A leucine on a short helix of the target, a universal stress protein from Chitinophagaceae, sat where the first and third helices of a 63-residue minibinder came together against it. None of the binders described here was made or assayed, and all structures and binding effects are predictions.

The target sequence was: MTNILVPTDFTAYSLMMAEQAMKNGNYEKCNIVLFHAFQPPVSPLDMLGAGHRDPSCELMSEPFRQACKQLKDSHGSRINKIIVRCMTGSTRSVFRNFVEANDIDLIYCPEDYYFKPVHDRSVDPQFLFKKCGVPVLKSGVRKTEPVYEQPFMPSFPMAAQ

The starting binder was: MVEGLLKKIKENFEKNPEPTKEGLELLKELKKIAKENPEYIQQFYIAQSAIDEKKEEIKKAKQ

Computed backbone of the complex, before any changes:
Amino acid sequence: MTNILVPTDFTAYSLMMAEQAMKNGNYEKCNIVLFHAFQPPVSPLDMLGAGHRDPSCELMSEPFRQACKQLKDSHGSRINKIIVRCMTGSTRSVFRNFVEANDIDLIYCPEDYYFKPVHDRSVDPQFLFKKCGVPVLKSGVRKTEPVYEQPFMPSFPMAAQ
Amino acid sequence: MVEGLLKKIKENFEKNPEPTKEGLELLKELKKIAKENPEYIQQFYIAQSAIDEKKEEIKKAKQ
């Protein structure tokens, strides 16, 4: 089972990248880990004692959840699961721990990757991917424009949002 | 138990101008707990980030 990390902006753009990542190799079956990083709060040690919740769930819209399900169901022979994992941390040391904790085998991040900050603490992940201990696959062929701004003819279903 | 560990980590790094071996061992303990209890993984990332930032501040101050 191959665990592929794909950066997500919680839109169809990142799901298009996830589909490209799955198709770009000869993986018998893969897990897709949709990744988003957040800057830690201003006083991170003070937040340790207050109890902290995973920030990822606040960005998950129902249309996005349905689109993830539809992508997985459309490719059930090749995609085992699609999961969202967020990291409240902005250092490469923390990211290497994330890679280890989630058993990431490779990262898919095309050369024309477009970072869209969907949260005021969203972090562009490209710096984190450098020297992270796993290969970064950069063979992207599609442009960065949002898919939903065009007449829709996708390779993955949109109705499962 | 985890609340007690988090408090010790906070106190150690607030009392010491530089990361200590004791503080780093407490962080390793938190990492181990977070591997077994995923609900604490964000606390580990936050604690690790704080220590990484402190190390970088010290490195710059020595230049």

That leucine, target Leu48, met binder Leu6, Ile46 and Ala47. The binder's third helix supplied most of the interface, also reaching the target's strand at Thr88, loop at Thr91 and helix at Val94. Its first helix lay against target Leu45 and Asp46, and its second made polar contacts with target Asn97 and Glu100. Each candidate was built on, and compared with, the current lead, meaning the best design up to that point.

The predicted outcome of p.Glu53Ile was a gain in binding. This third-helix glutamate had only grazed target Pro40, and isoleucine brushed both Pro40 and Pro44. Elsewhere, binder Gln48 gained a hydrogen bond to target Ser93. A nonpolar side chain may suit proline rings, but such light contacts explained little. The candidate became the current lead.

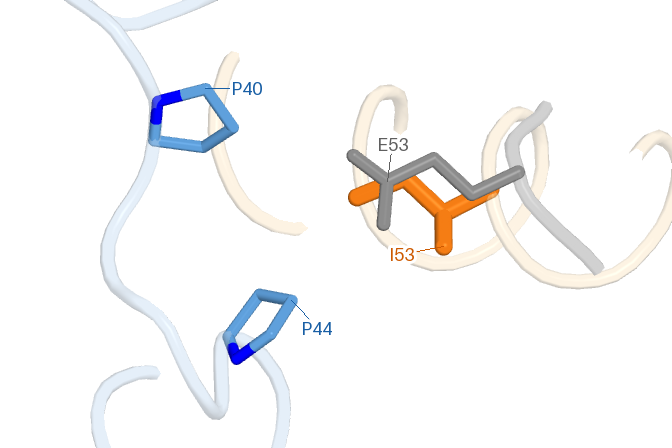
The p.Glu53Ile mutation beside target Pro40 and Pro44, with the old side chain in gray, the new one in orange and target residues in blue. Here and below, any dashes link polar atoms that lie close in one sampled model; some don't hold up in repeat predictions, and the text doesn't count them.

The p.Gln42Thr/p.Ser49Glu variant was expected to bind about as well as the current lead. Binder Gln42 had hydrogen-bonded to target Cys86 and Thr88, whereas the shorter threonine scarcely reached Thr88. Farther along the third helix, Ser49 had rested on target Pro40; glutamate instead met Pro44 and Gly89 and hydrogen-bonded to Ser90 and Thr91. Losses and gains may have canceled, and neither mutation was kept.

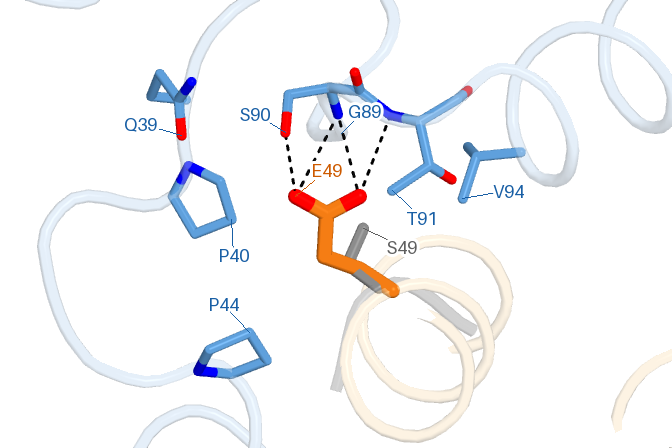
The p.Ser49Glu mutation with target Pro40, Pro44 and the loop from Gly89 to Thr91.

When p.Gln43Glu/p.Ala47Leu was modeled, the complex was destabilized. In the current lead, binder Gln43 skimmed target Leu48 and Ala50, while binder Ala47 sat against that same leucine. The candidate could not be placed reliably, so its contacts were unknown. Crowding at position 47 or the new negative charge at 43 could have been responsible.

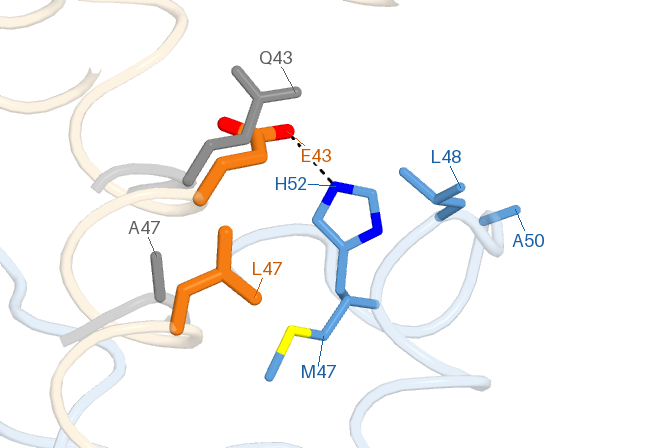
The p.Gln43Glu/p.Ala47Leu mutations near target Met47, Leu48, Ala50 and His52.

For p.Ile46Thr/p.Ile53Val, the computed outcome was a large loss of binding. Binder Ile46 had nestled among target Pro44, Leu48, His52 and Thr88, while binder Ile53 was peripheral. No dependable arrangement emerged for the candidate. A smaller, polar residue at the well-packed position was the likelier cause, although the pair did not separate the two effects.

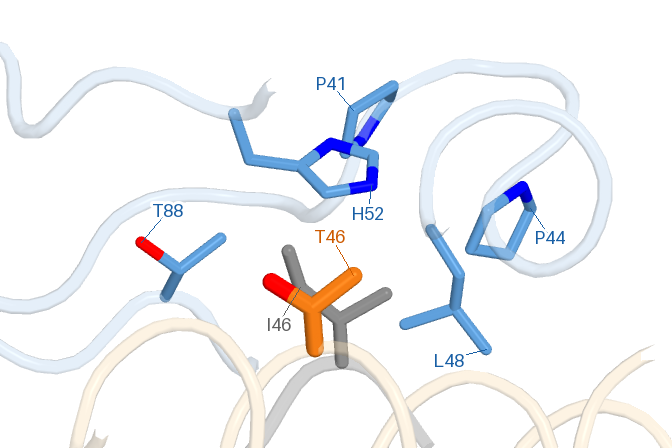
The p.Ile46Thr mutation among target Pro44, Leu48, His52 and Thr88.

The p.Asp52His variant was predicted to bind far less tightly than the current lead. Asp52, on the binder's third helix, had lain against target Thr91 and hydrogen-bonded to it. With histidine, the binder found no convincing position. Since this mutation came alone, it suggested that a compact carboxylate suited the threonine in a way that a bulkier, mostly neutral ring could not.

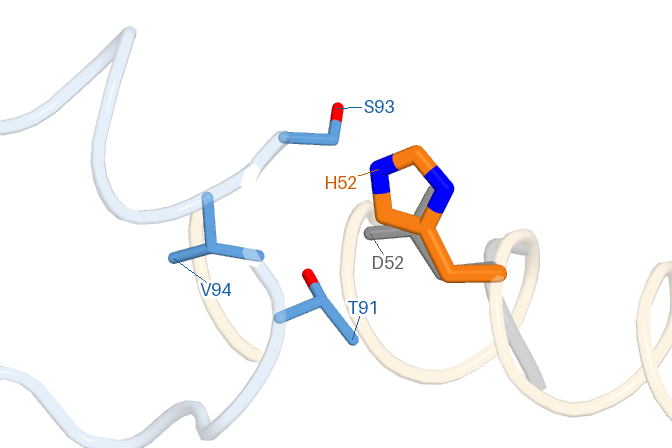
The p.Asp52His variant laid onto the earlier design's pose, beside target Thr91, Ser93 and Val94.

Modeling p.Tyr45Phe/p.Ala47Trp strongly destabilized the complex. Binder Tyr45 had occupied a hydrophobic patch formed by target Met87, Val94 and Phe98, and binder Ala47 had faced target Leu48. The candidate's placement was too uncertain to read. Phenylalanine preserves the ring whereas tryptophan adds great bulk, so crowding at 47 seemed plausible, but a role for the lost hydroxyl could not be excluded.

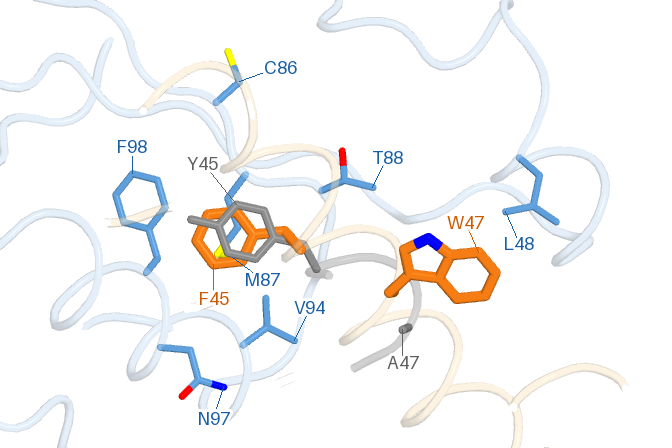
The p.Tyr45Phe/p.Ala47Trp mutations with target Leu48, Met87, Val94 and Phe98.

The predicted result of p.Leu6Gly/p.Glu14Arg, both in the first helix, was a loss of binding. Arginine turned a like-charge encounter with target Asp46 into a salt bridge, but binder Lys10 lost its own bridge to that aspartate. Glycine gave up most of binder Leu6's contact with target Leu48 and may also have loosened the helix. Exchanging salt bridges apparently did not pay for the missing hydrophobic side chain.

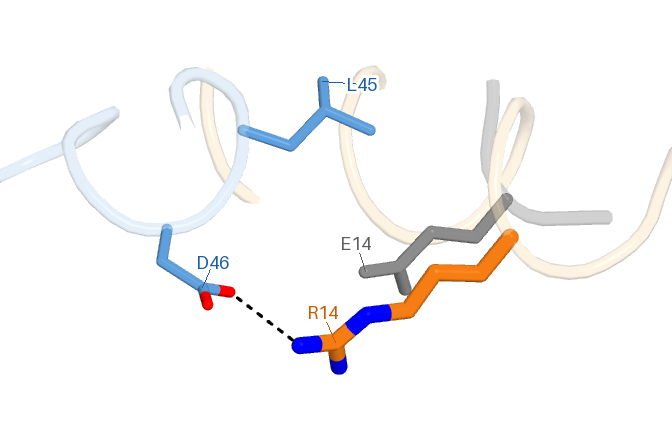
The p.Glu14Arg mutation beside target Leu45 and Asp46.

The p.Lys10Glu/p.Ser49Thr candidate was expected to roughly match the current lead in binding. Binder residue 10 still leaned on target Leu45 but lost the salt bridge to Asp46. Threonine at 49 kept serine's contact with target Pro40 and added Gly89. Binder Ile46 traded target Pro44 for Met47, and binder Gln48 lost its bond to target Ser93. The salt bridge therefore looked dispensable, though compensation was possible. The current lead stayed.

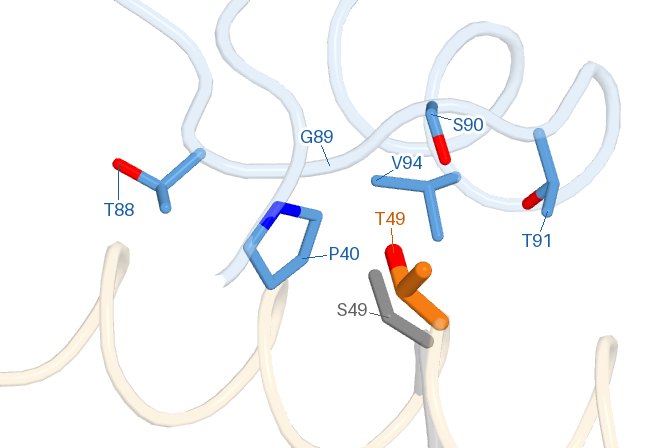
The p.Ser49Thr mutation near target Pro40, Gly89 and Ser90.

When p.Gln42Ile/p.Ile46Glu was modeled, the complex was greatly destabilized, and no trustworthy bound structure was obtained. Isoleucine's side chain could not reproduce binder Gln42's hydrogen bonds to target Cys86 and Thr88. Glutamate put a charge where binder Ile46 had met target Pro44 and Leu48. Stripping water from a carboxylate is costly, so that may have mattered most, but either mutation could have contributed.

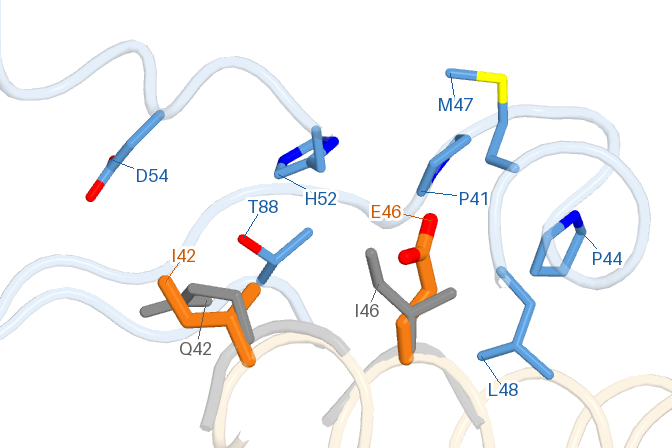
The p.Gln42Ile/p.Ile46Glu variant laid onto the earlier design's pose, with target Pro44, Leu48, His52 and Thr88.

The computed outcome of p.Gln43Lys/p.Ser49His was a large gain in binding. Where binder Gln43 had made only glancing contact, lysine hydrogen-bonded to the backbone of target Met47, Leu48 and Gly49, at a helix end where free carbonyls can welcome a positive charge. Histidine retained serine's contact with target Pro40, extended over Gly89 and Ser90, and bonded to the Ser90 backbone. Binder Ile46 also picked up target Met47. Neither mutation could be credited alone, and both joined p.Glu53Ile in the current lead.

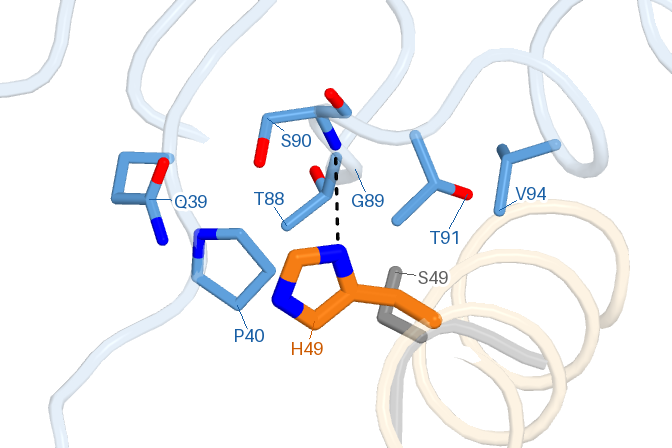
The p.Ser49His mutation with target Pro40 and the stretch from Thr88 to Thr91.

The p.His49Trp variant was predicted to bind much more weakly than the current lead. Histidine had fitted against target Pro40, Gly89 and Ser90, but tryptophan left the binder without a well-defined placement. Its fused rings were probably too large for this spot, or unable to offer the same backbone hydrogen bond.

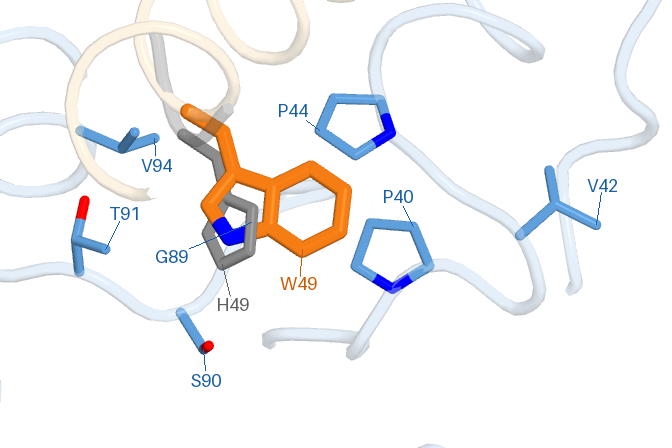
The p.His49Trp mutation near target Pro40, Pro44, Gly89 and Ser90.

With p.Ile46Leu/p.Gln48Glu, the modeled complex was severely destabilized. Leucine at binder position 46 kept target Pro44, Met47 and Thr88 but exchanged Leu48 for Pro40. Glutamate at binder position 48 kept target Val94, added Ser93 and hydrogen-bonded to Asn97. The contacts did not readily account for so large an effect; losing target Leu48 and placing a charge beside a valine were both possible causes.

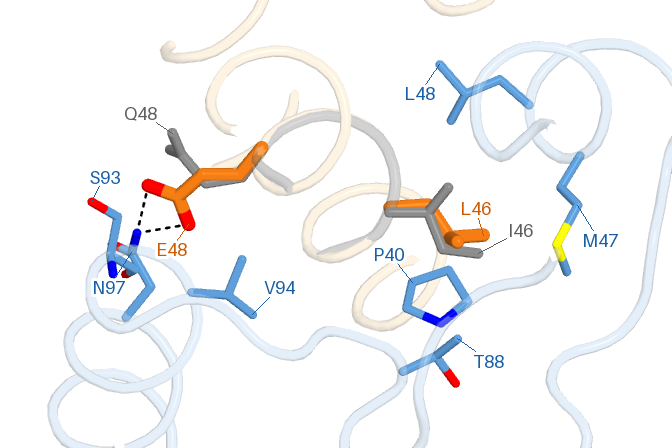
The p.Ile46Leu/p.Gln48Glu mutations with target Pro40, Leu48, Ser93, Val94 and Asn97.

The predicted outcome of p.Ile53Glu was no real change in binding. By now isoleucine only brushed target Thr91, and the restored glutamate made similarly faint contact with target Gln39 and Pro44. The earlier advantage of isoleucine apparently depended on the surrounding sequence, perhaps on residue 49, one helical turn away. The current lead retained Ile53.

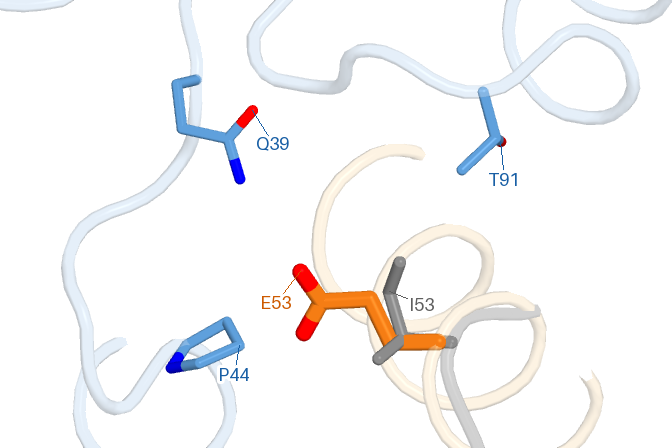
The p.Ile53Glu mutation beside target Gln39, Pro44 and Thr91.

The p.Lys43Tyr variant was expected to bind about as tightly as the current lead. Tyrosine surrendered lysine's hydrogen bonds to the target backbone from Met47 to Gly49 and settled against target His52. Either the ring contact compensated, or those bonds were worth less than they appeared, which would point to binder His49 as the main source of the earlier gain. Lys43 stayed.

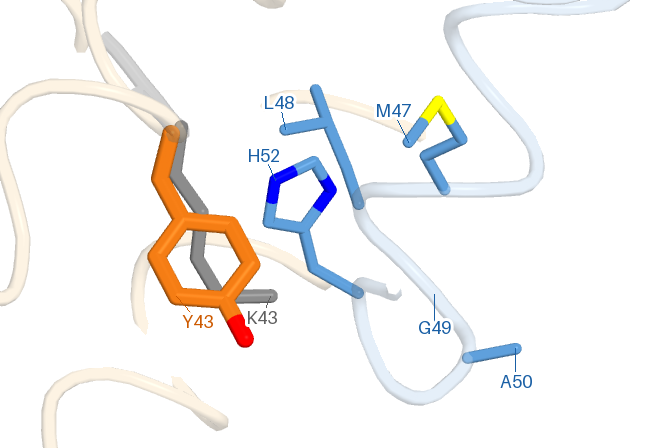
The p.Lys43Tyr mutation with target Met47, Leu48, Gly49 and His52.

When p.Ile46Thr was modeled alone, the complex was destabilized. Threonine still reached target Pro44 and Met47 but lost Leu48 and Thr88. Both residues branch at the beta carbon, so branching alone was not enough; isoleucine's extra length and nonpolar surface seemed necessary to span the gap from the target's short helix to its strand.

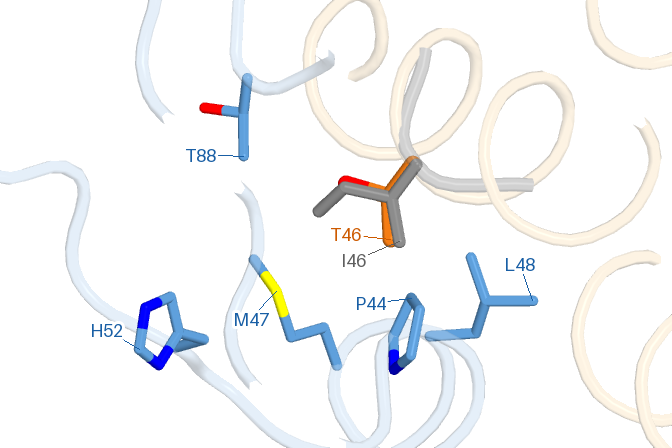
The p.Ile46Thr mutation among target Pro44, Met47, Leu48 and Thr88.

The computed result of p.Phe13His/p.Phe44Val was a loss of binding. On the first helix, histidine preserved phenylalanine's contact with target Leu45, though with a more polar ring. On the third, valine failed to maintain Phe44's contact with target Asn97. Binder Lys31 also lost its hydrogen bond to Asn97 and its salt bridge to target Glu100. Phe44 may have supported that edge of the interface, but its effect was not isolated.

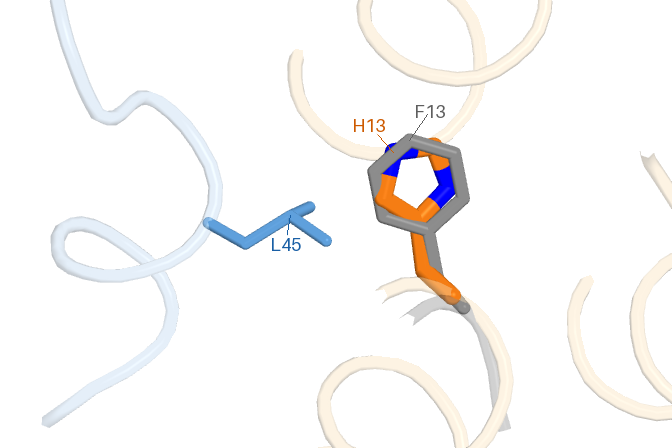
The p.Phe13His mutation beside target Leu45.

The p.Gln48Tyr variant was predicted to bind far less tightly than the current lead. Binder Gln48 had rested on target Val94, and tyrosine covered Ser93 and Asn97 as well. The added contacts did not explain the loss. Possibly the rigid ring fitted poorly against this target helix, where flexible glutamine could adapt.

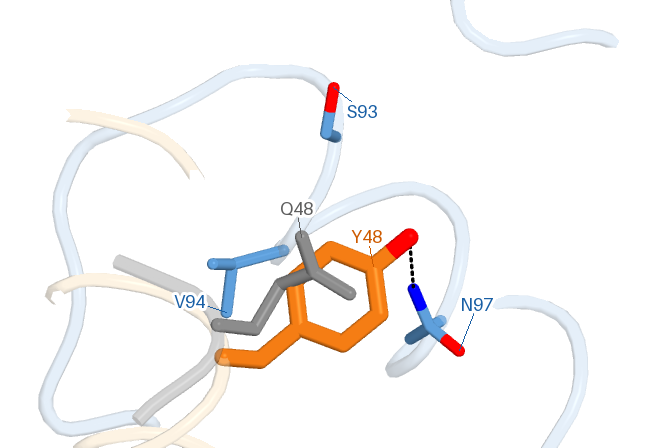
The p.Gln48Tyr mutation with target Ser93, Val94 and Asn97.

Modeling p.His49Glu destabilized the complex. Glutamate kept histidine's contacts with target Gly89 and Ser90 and added hydrogen bonds to Ser90 and the Thr91 backbone, but it left Pro40 for Pro44. Binder Ile53 also met target Pro44, while binder Lys10 lost its salt bridge. The extra bonds perhaps could not repay the cost of partly burying a charge and removing a ring from target Pro40.

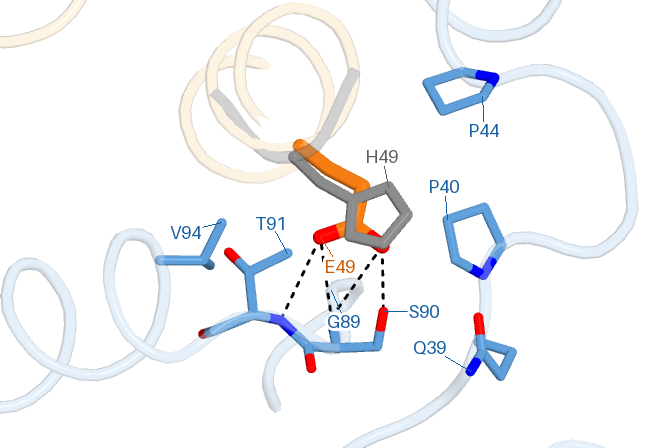
The p.His49Glu mutation near target Pro40, Pro44, Ser90 and Thr91.

The best design overall carried p.Gln43Lys/p.Ser49His/p.Glu53Ile. It was predicted to bind far better than the starting binder, and its interface was modeled with confidence.

Its sequence was: MVEGLLKKIKENFEKNPEPTKEGLELLKELKKIAKENPEYIQKFYIAQHAIDIKKEEIKKAKQ

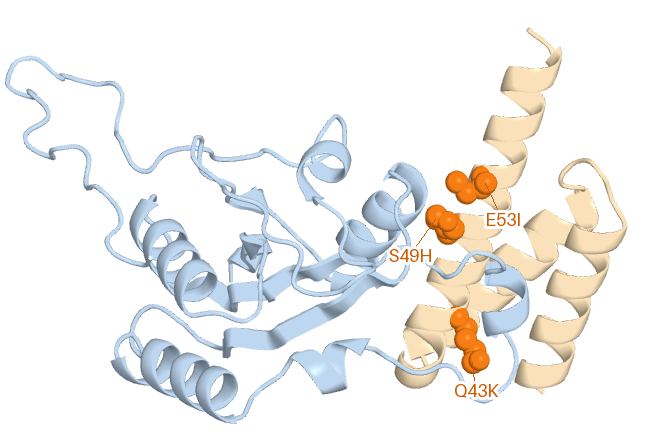
The whole final complex, with the target in pale blue, the binder in pale orange and the side chains changed by p.Gln43Lys/p.Ser49His/p.Glu53Ile as orange spheres.

For this target, the predictions favored an interface carried by the binder's third helix. Single mutations gave the clearest support for isoleucine at 46, spanning target Leu48 and Thr88; histidine at 49, against target Pro40 and Ser90; aspartate at 52, bonded to target Thr91; and glutamine at 48, beside target Val94. Paired mutations suggested, less firmly, keeping a small residue at binder position 47, Phe44 and Tyr45 nearby, and hydrophobic side chains at 6 and 13. Binder positions 10, 43 and 53 appeared more forgiving.

The predictions disfavored polar, charged or differently branched replacements at binder position 46, bulk at 47, tyrosine at 48, tryptophan or glutamate in place of His49, and histidine at 52. They rewarded side chains whose size and chemistry matched the local surface more consistently than those that merely added hydrogen bonds or touched more of the target.